A binder for this site faces a problem of mixed chemistry: charged and polar side chains lie beside nonpolar ones, across helices, strands and loops, and any polar group that gives up water needs a new partner. The target is a PaaI family thioesterase from Alphaproteobacteria, possibly one domain of it.

Target sequence: MTNEEFVDLLNRHPQPCATTLGQTLITVDQEAGRALSTFVAKPEFCHSKIIVQGGFLTGMVDTVMTQALFAIMGLDFVVPTLELKVSFLAPANPGILRGEGEVLRHGKHIAFLEGTLFNEGGAKLVRASATVRIFPKPPRN

The starting binder is a 78-residue minibinder: SDDDDDPGGLFTRREKRHVLKRFVRYAKDVPRLIKKAKKNIKSGKDKQETLDDIEEIKALLNQLPNGLEIMKVMVREQ

A model of the two together, with the target as the first chain:
Amino acid sequence: MTNEEFVDLLNRHPQPCATTLGQTLITVDQEAGRALSTFVAKPEFCHSKIIVQGGFLTGMVDTVMTQALFAIMGLDFVVPTLELKVSFLAPANPGILRGEGEVLRHGKHIAFLEGTLFNEGGAKLVRASATVRIFPKPPRN
Amino acid sequence: SDDDDDPGGLFTRREKRHVLKRFVRYAKDVPRLIKKAKKNIKSGKDKQETLDDIEEIKALLNQLPNGLEIMKVMVREQ
Repeated sequence: MTNEEFVDLLNRHPQPCATTLGQTLITVDQEAGRALSTFVAKPEFCHSKIIVQGGFLTGMVDTVMTQALFAIMGLDFVVPTLELKVSFLAPANPGILRGEGEVLRHGKHIAFLEGTLFNEGGAKLVRASATVRIFPKPPRN
Repeated sequence: SDDDDDPGGLFTRREKRHVLKRFVRYAKDVPRLIKKAKKNIKSGKDKQETLDDIEEIKALLNQLPNGLEIMKVMVREQ
């Protein structure tokens, strides 16, 4: 499967949370384990008039990090997050956010991921790292 | 790599080209899949395939507003 075909597959068959978060996968690197995404941060994500709640940003960066892992390993597994650390570097506003995810290291059962969110102007909003478990998916009937 | 030096933008030139081409393809696929679903509903055949196609139509429809927001960013960066 090419990188373009992988992106197209995930955008056409998204996880429900990706839809809620306004995600569009833009590129992947299946050899390096990298993913680039946008998210449309909605006004409904704000805890105030214009400040996006950190929990939504956490969901966004978690999503793009796990998609980096899907890019390198494929889609025949589930990847529950065991630990997630998020640093909130600047306030986020509604609008387009850029997310980048990368696999730092992975084995058969566990992976270490990192991710960053940027605003439209390129300023860093979020830096995150994650440890995830890897389970094979059962075949679909 | 040739577009990764595009300063001050959210996307490289290469990323912009891929995004725009993909967005056009998504927009074209919506009426095509709706037409396919309409035909299958009328015939009563391929029920599970039609349900799966409807979920894909919904996913594509959710991508179009996201694509429009991305295009607005591209306009602002000109």

All structures and outcomes here are computed, and none has been confirmed by experiment. Each step makes substitutions in the reference, the best design so far. Residues belong to the binder unless assigned to the target.

## Step 1: positions 10, 22 and 29

Is valine in place of Leu10, with alanine in place of Arg22 and glutamate in place of Asp29, a gain, a loss or neutral for binding?

A predicted loss. On the first helix, Arg22 forms a salt bridge with target Glu4, lies against target Val7 and hydrogen-bonds to the backbone of target Ile26. Alanine does none of this. Val10 adds contacts from its loop and Glu29 keeps the bridge to target Arg12, so losing the arginine is the likeliest cause.

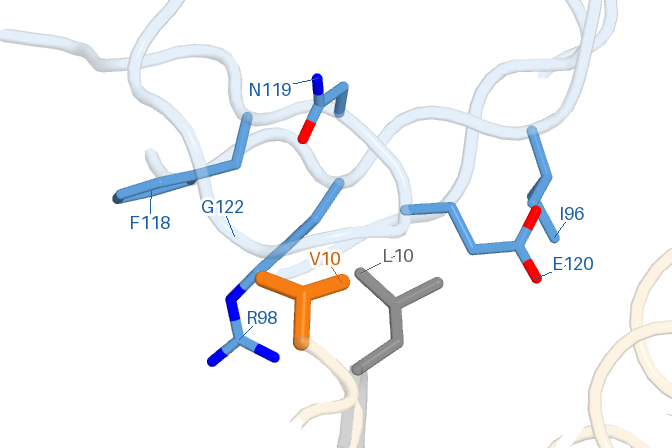
Valine in place of Leu10 near target Arg98, Phe118 and Glu120, with the old side chain gray, the new one orange and target residues blue. Here and below, any dashes link polar atoms that lie close in one sampled model; the text counts only contacts that most of the models share.

## Step 2: positions 25, 56 and 60

Should leucine in place of Arg25, glutamine in place of Glu56 and arginine in place of Leu60 make the binder worse?

Yes, predicted binding is far worse, with no reliable bound structure. In the reference, Arg25 pairs with target Glu4 and Asp8, while Glu56 and Leu60 on the second helix meet target Arg12. Removing salt bridges and putting a positive charge beside that arginine could each do harm.

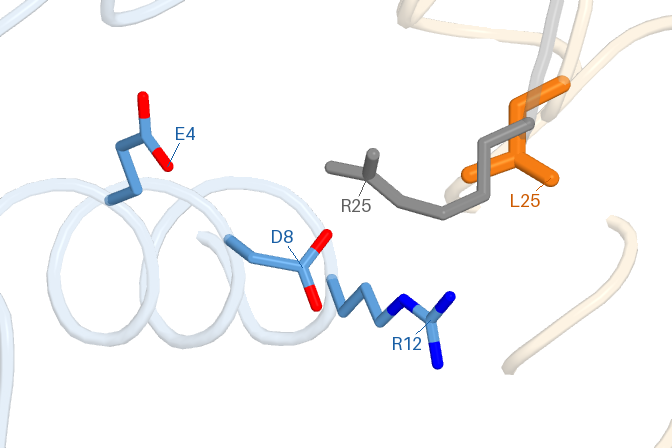
Leucine in place of Arg25, with target Glu4, Asp8 and Arg12.

## Step 3: positions 18 and 77

With leucine in place of His18 and glutamine in place of Glu77, does the binder hold on more tightly?

Seemingly yes, in the prediction. Position 18 only grazes the target before and after. Glu77 has no lasting contact, whereas Gln77 hydrogen-bonds to the backbone of target Glu120. An amide can donate a hydrogen bond and avoids like charge near that glutamate, which may explain the gain, though neither substitution is tested alone. Both carry forward into the new reference.

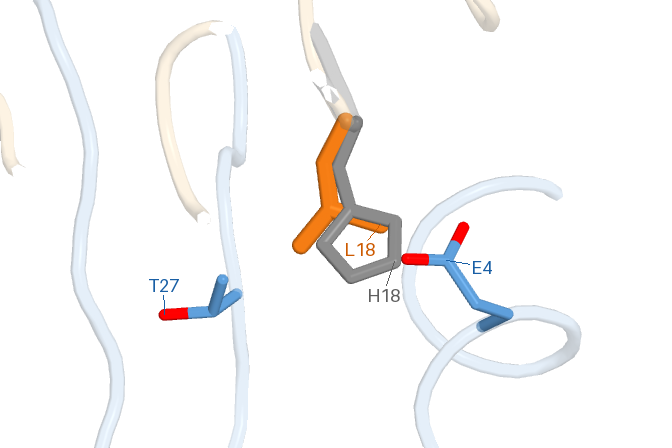
Leucine in place of His18, with target Glu4 and Thr27.

## Step 4: positions 22 and 73

What do leucine in place of Arg22 and histidine in place of Val73 do to the interaction?

They are predicted to loosen it greatly, leaving no dependable binding arrangement. Leucine cannot replace the salt bridges of Arg22, which in this reference reach target Glu4 and Asp8. Histidine brings a polar ring where valine rests on target Ile96 and Glu120. Either could be responsible.

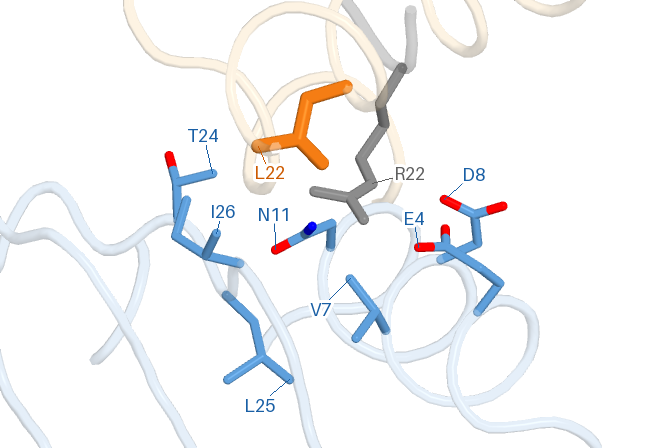
Leucine in place of Arg22, laid onto the earlier design's pose, near target Glu4, Val7, Asp8 and Ile26.

## Step 5: positions 23 and 73

True or false: would isoleucine in place of Phe23 and tryptophan in place of Val73 favor binding?

False; they are predicted to disfavor it. Ile23 loses the phenylalanine's contact with target Thr24, and the hydrogen bond from Asn66 to that threonine also goes. Trp73 meets the same target residues as valine, Ile96 and Glu120, so its bulk finds no new partner.

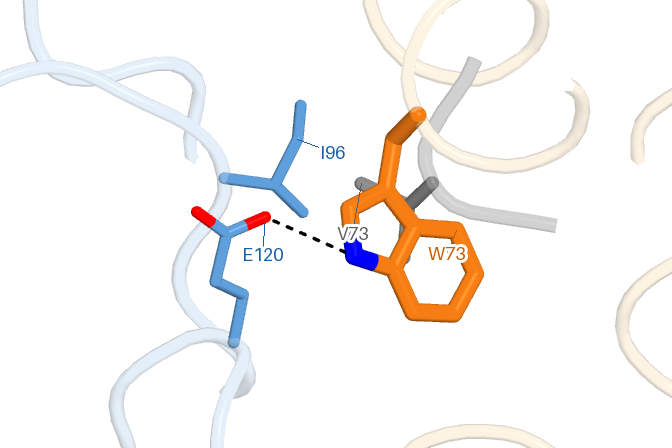
Tryptophan in place of Val73, with target Ile96 and Glu120.

## Step 6: positions 56, 60 and 77

How does the binder fare with asparagine in place of Glu56, methionine in place of Leu60 and histidine in place of Gln77?

It is predicted to bind far more weakly. Asn56 and Met60 still touch target Arg12, but the salt bridge from position 56 is gone, along with its contact with target His13. His77 still hydrogen-bonds to target Glu120. The missing negative charge is a plausible cause, although Arg22 and Tyr26 also lose polar contacts.

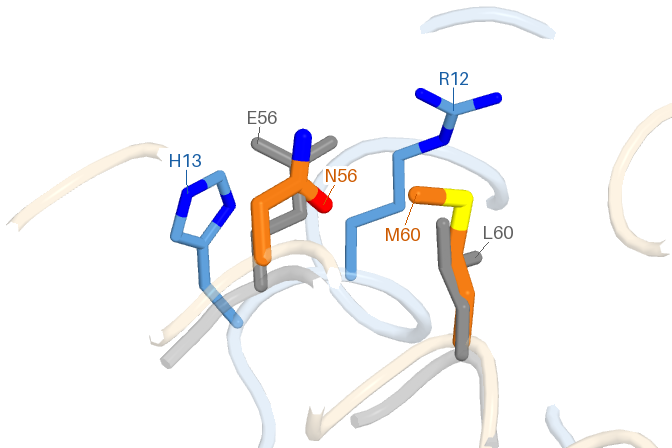
Asparagine in place of Glu56 and methionine in place of Leu60, with target Arg12 and His13.

## Step 7: positions 18 and 59

Do methionine in place of Leu18 and tyrosine in place of Ala59 amount to a gain, a loss or no change?

A large predicted loss. Position 18 remains peripheral. Ala59 fits against target Arg12 and Pro14, whereas tyrosine keeps only the proline, and Ile70 loses target Thr38. The ring may be too big to let the second helix sit close.

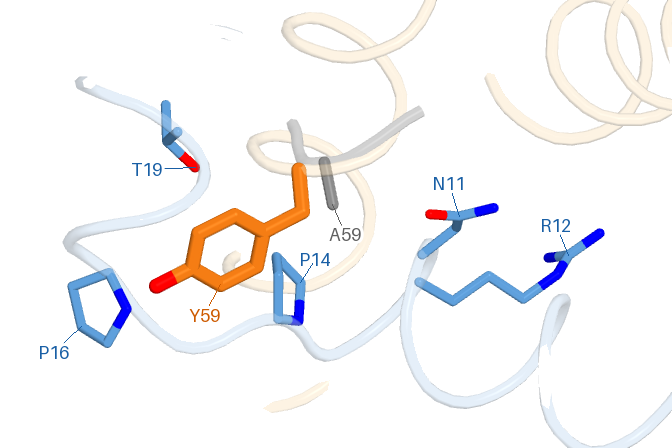
Tyrosine in place of Ala59, near target Arg12 and Pro14.

## Step 8: positions 15 and 77

Should we expect worse binding with tryptophan in place of Glu15 and leucine in place of Gln77?

Yes, worse than the reference in the prediction. Trp15 keeps contact with target Ile26 and Leu36 and lies against target Arg98, but cannot form the glutamate's salt bridge with it. Leu77 gives up the hydrogen bond to the backbone of target Glu120. Added nonpolar surface apparently fails to repay these polar losses.

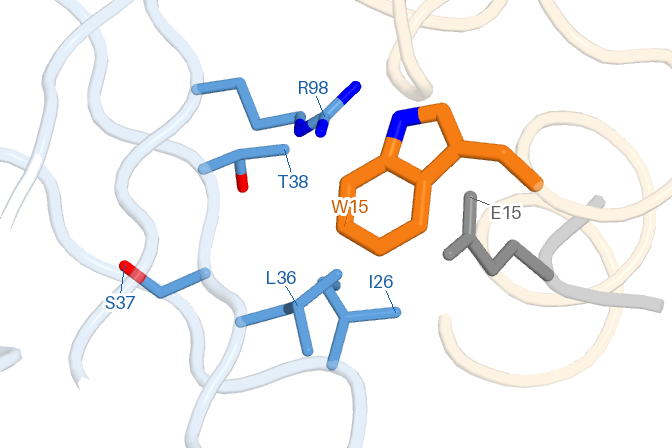
Tryptophan in place of Glu15, near target Ile26, Leu36 and Arg98.

## Step 9: positions 14, 70 and 73

Does the grip tighten with valine in place of Arg14, proline in place of Ile70 and leucine in place of Val73?

Seemingly not; the predicted grip loosens sharply, and no trustworthy complex emerges. In the reference, Arg14 only brushes target Thr27, while Ile70 covers target Thr24 and Thr38 and Val73 meets target Ile96. Proline lacks the backbone hydrogen a helix needs, so it is the leading suspect for disturbing this patch.

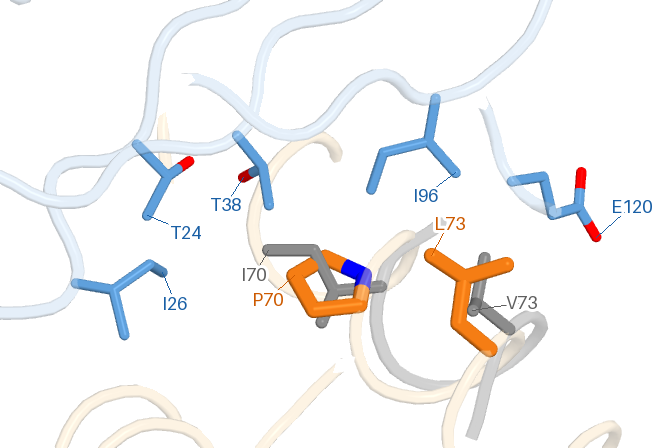
Proline in place of Ile70 and leucine in place of Val73, near target Thr24, Thr38, Ile96 and Glu120.

## Step 10: positions 22 and 26

What happens to the interaction with histidine in place of Arg22 and glutamate in place of Tyr26?

It loosens in the model. His22 keeps only the contact with target Val7. Tyr26 hydrogen-bonds to target Asp8 and Asn11 and leans on target Arg12, whereas Glu26 hardly reaches the surface. A new bridge from Lys21 to target Glu4 seems too little compensation.

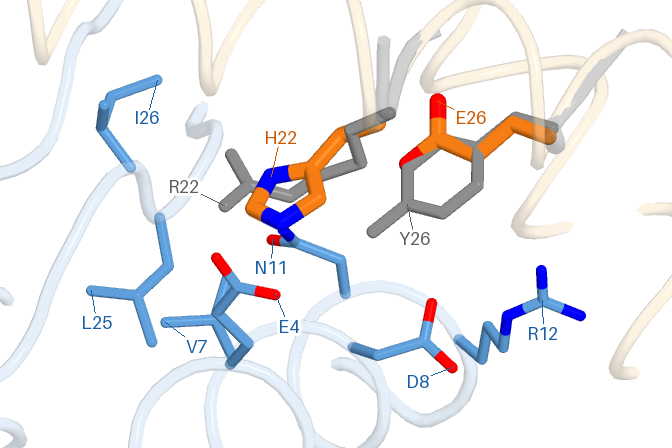
Histidine in place of Arg22 and glutamate in place of Tyr26, near target Glu4, Val7, Asp8, Asn11 and Arg12.

## Step 11: positions 56 and 76

Is it true that aspartate in place of Glu56 and valine in place of Arg76 would favor binding?

No; predicted binding suffers. The shorter Asp56 keeps the salt bridge to target Arg12 but no longer nestles against it or target His13. Val76 loses the bridge to target Glu120. Both reach and charge may matter, and their shares cannot be separated.

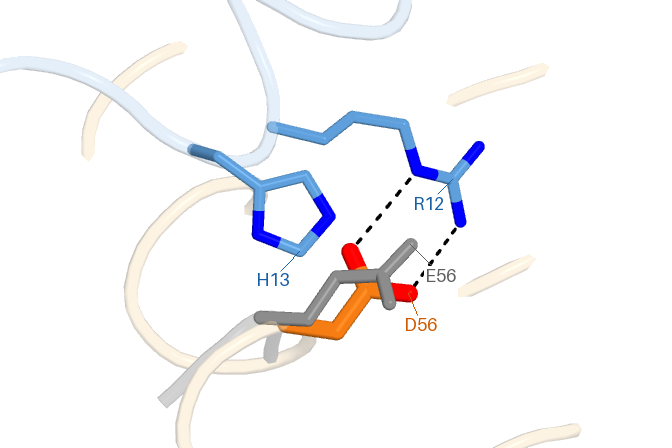
Aspartate in place of Glu56, with target Arg12 and His13.

## Step 12: positions 22 and 76

How does a variant with aspartate in place of Arg22 and histidine in place of Arg76 compare with the reference?

Its computed binding is weaker. Asp22 puts negative charge near target Glu4 and Asp8 and only skims target Val7, while His76 makes no lasting contact. Arg14 picks up a bridge to target Glu4, which apparently cannot make up for those the two arginines supplied.

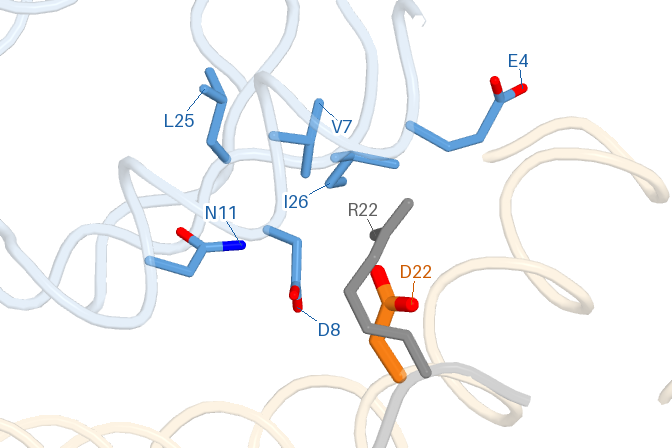
Aspartate in place of Arg22, near target Glu4, Val7 and Asp8.

## Step 13: positions 56, 60 and 63

Is lysine in place of Glu56, with valine in place of Leu60 and tyrosine in place of Gln63, a gain, a loss or neutral?

A large loss is predicted. Lys56 reverses the charge facing target Arg12, and the smaller Val60 scarcely reaches that residue. Tyr63 still lies on target Asn11 and Thr24 but lacks the glutamine's hydrogen bonds to target Thr24 and the backbone of target Gln23. All three could contribute.

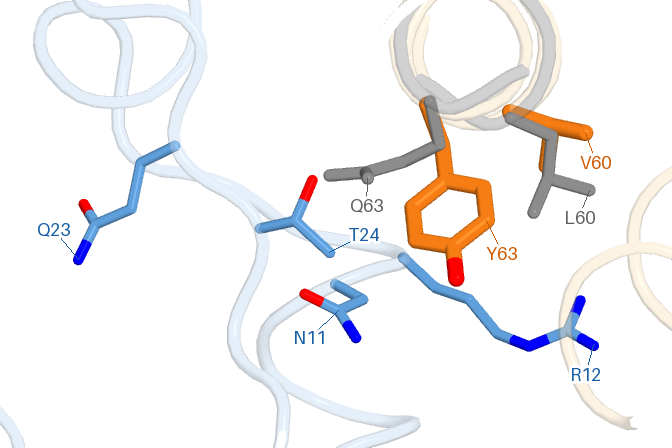
Tyrosine in place of Gln63 and valine in place of Leu60, with target Asn11, Arg12, Gln23 and Thr24.

## Step 14: positions 4, 65 and 69

Should glutamate in place of Asp4, alanine in place of Pro65 and arginine in place of Glu69 weaken binding?

No, the variant is predicted to bind better. The contacts do not explain why: positions 4 and 65 make no lasting ones, Arg69 rests on target Val40 and Ile96 as glutamate does, and Asn62 and Asn66 each lose some packing. Removing a proline may steady the second helix, but that is untested. All three substitutions carry forward into the new reference.

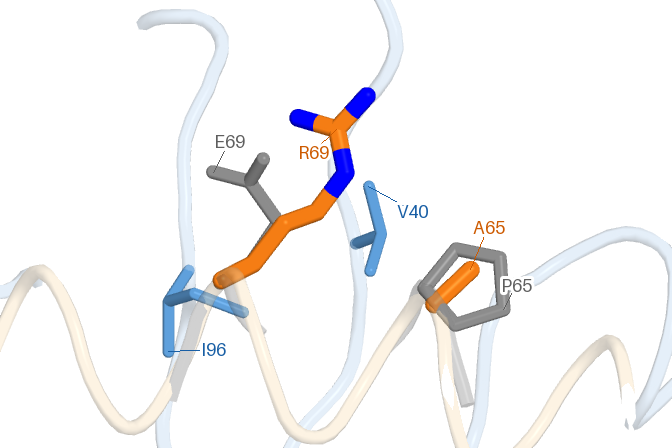
Arginine in place of Glu69 and alanine in place of Pro65, with target Val40 and Ile96.

## Step 15: positions 35 and 48

With alanine in place of Lys35 and glutamate in place of Gln48, does the binder hold on more tightly?

Seemingly not; its predicted grip stays similar. Neither helical position engages the target before or after, which fits the lack of effect. The reference is unchanged.

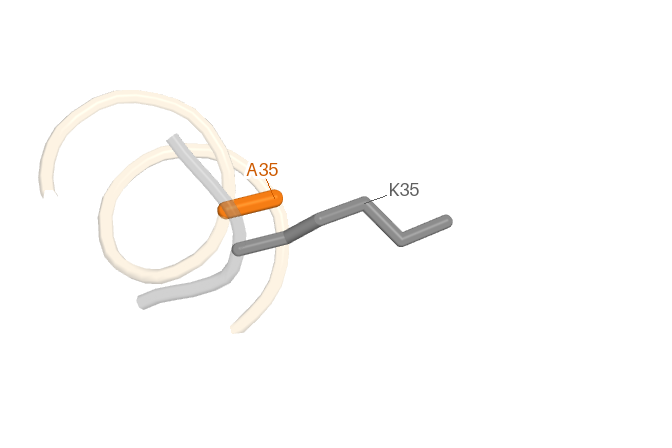
Alanine in place of Lys35, with no target residue close enough to be drawn.

## Step 16: positions 59 and 66

What do lysine in place of Ala59 and aspartate in place of Asn66 do to the interaction?

They loosen it greatly in the prediction. Lys59 keeps target Pro14 but loses target Arg12, as does the packing of Glu56, perhaps through bulk or like charge. Asp66 touches target Gly22 and Val40 but loses the asparagine's hydrogen bonds to target Thr24 and the backbone of target Gly22, probably because a carboxylate cannot donate them.

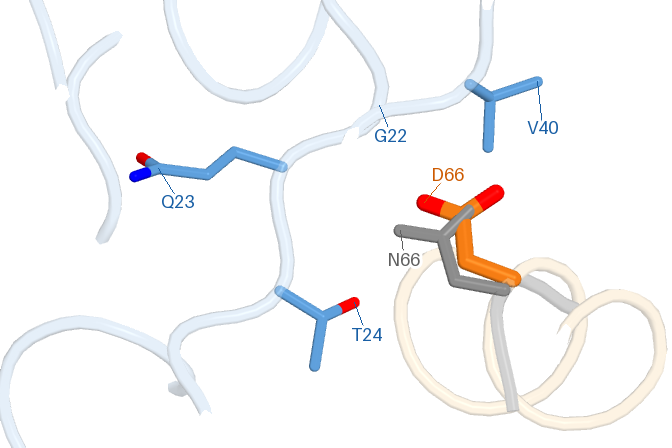
Aspartate in place of Asn66, with target Gly22, Gln23, Thr24 and Val40.

## The resulting design

The best design comes from step 14 and carries Glu4, Leu18, Ala65, Arg69 and Gln77. It is predicted to bind better than the start, with a confidently modelled interface.

Final sequence: SDDEDDPGGLFTRREKRLVLKRFVRYAKDVPRLIKKAKKNIKSGKDKQETLDDIEEIKALLNQLANGLRIMKVMVRQQ

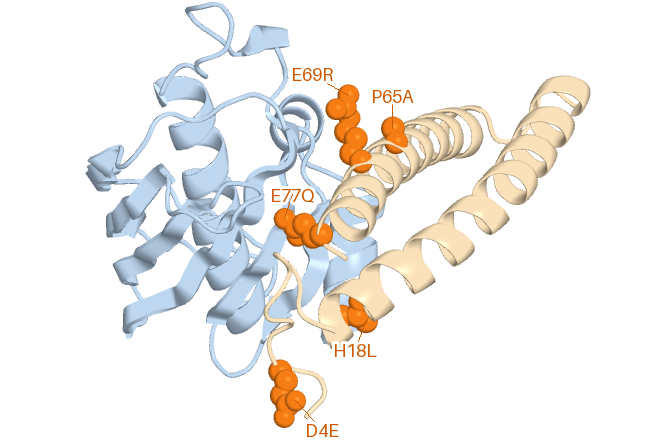
The final complex, with the target pale blue, the binder pale orange and side chains that differ from the start as orange spheres.

## What the target wants

Because substitutions come in groups, these preferences are inferences. On the first helix, the predictions favor long, positive Arg22 and Arg25 facing target Glu4 and Asp8, Tyr26 hydrogen-bonding to target Asp8 and Asn11, and Glu15 paired with target Arg98. Around target Arg12, they favor acids at binder positions 29 and 56, leucine at 60 and a small alanine at 59.

Along the second helix, they favor the amides Gln63 and Asn66 for target Thr24 and the neighboring backbone, compact nonpolar Ile70 and Val73 against the target's strands, and Arg76 and Gln77 at target Glu120. They argue against removing salt bridges, adding positive charge near target Arg12, enlarging positions 59 or 73, trading hydrogen bonds for bulk, and putting proline in the second helix.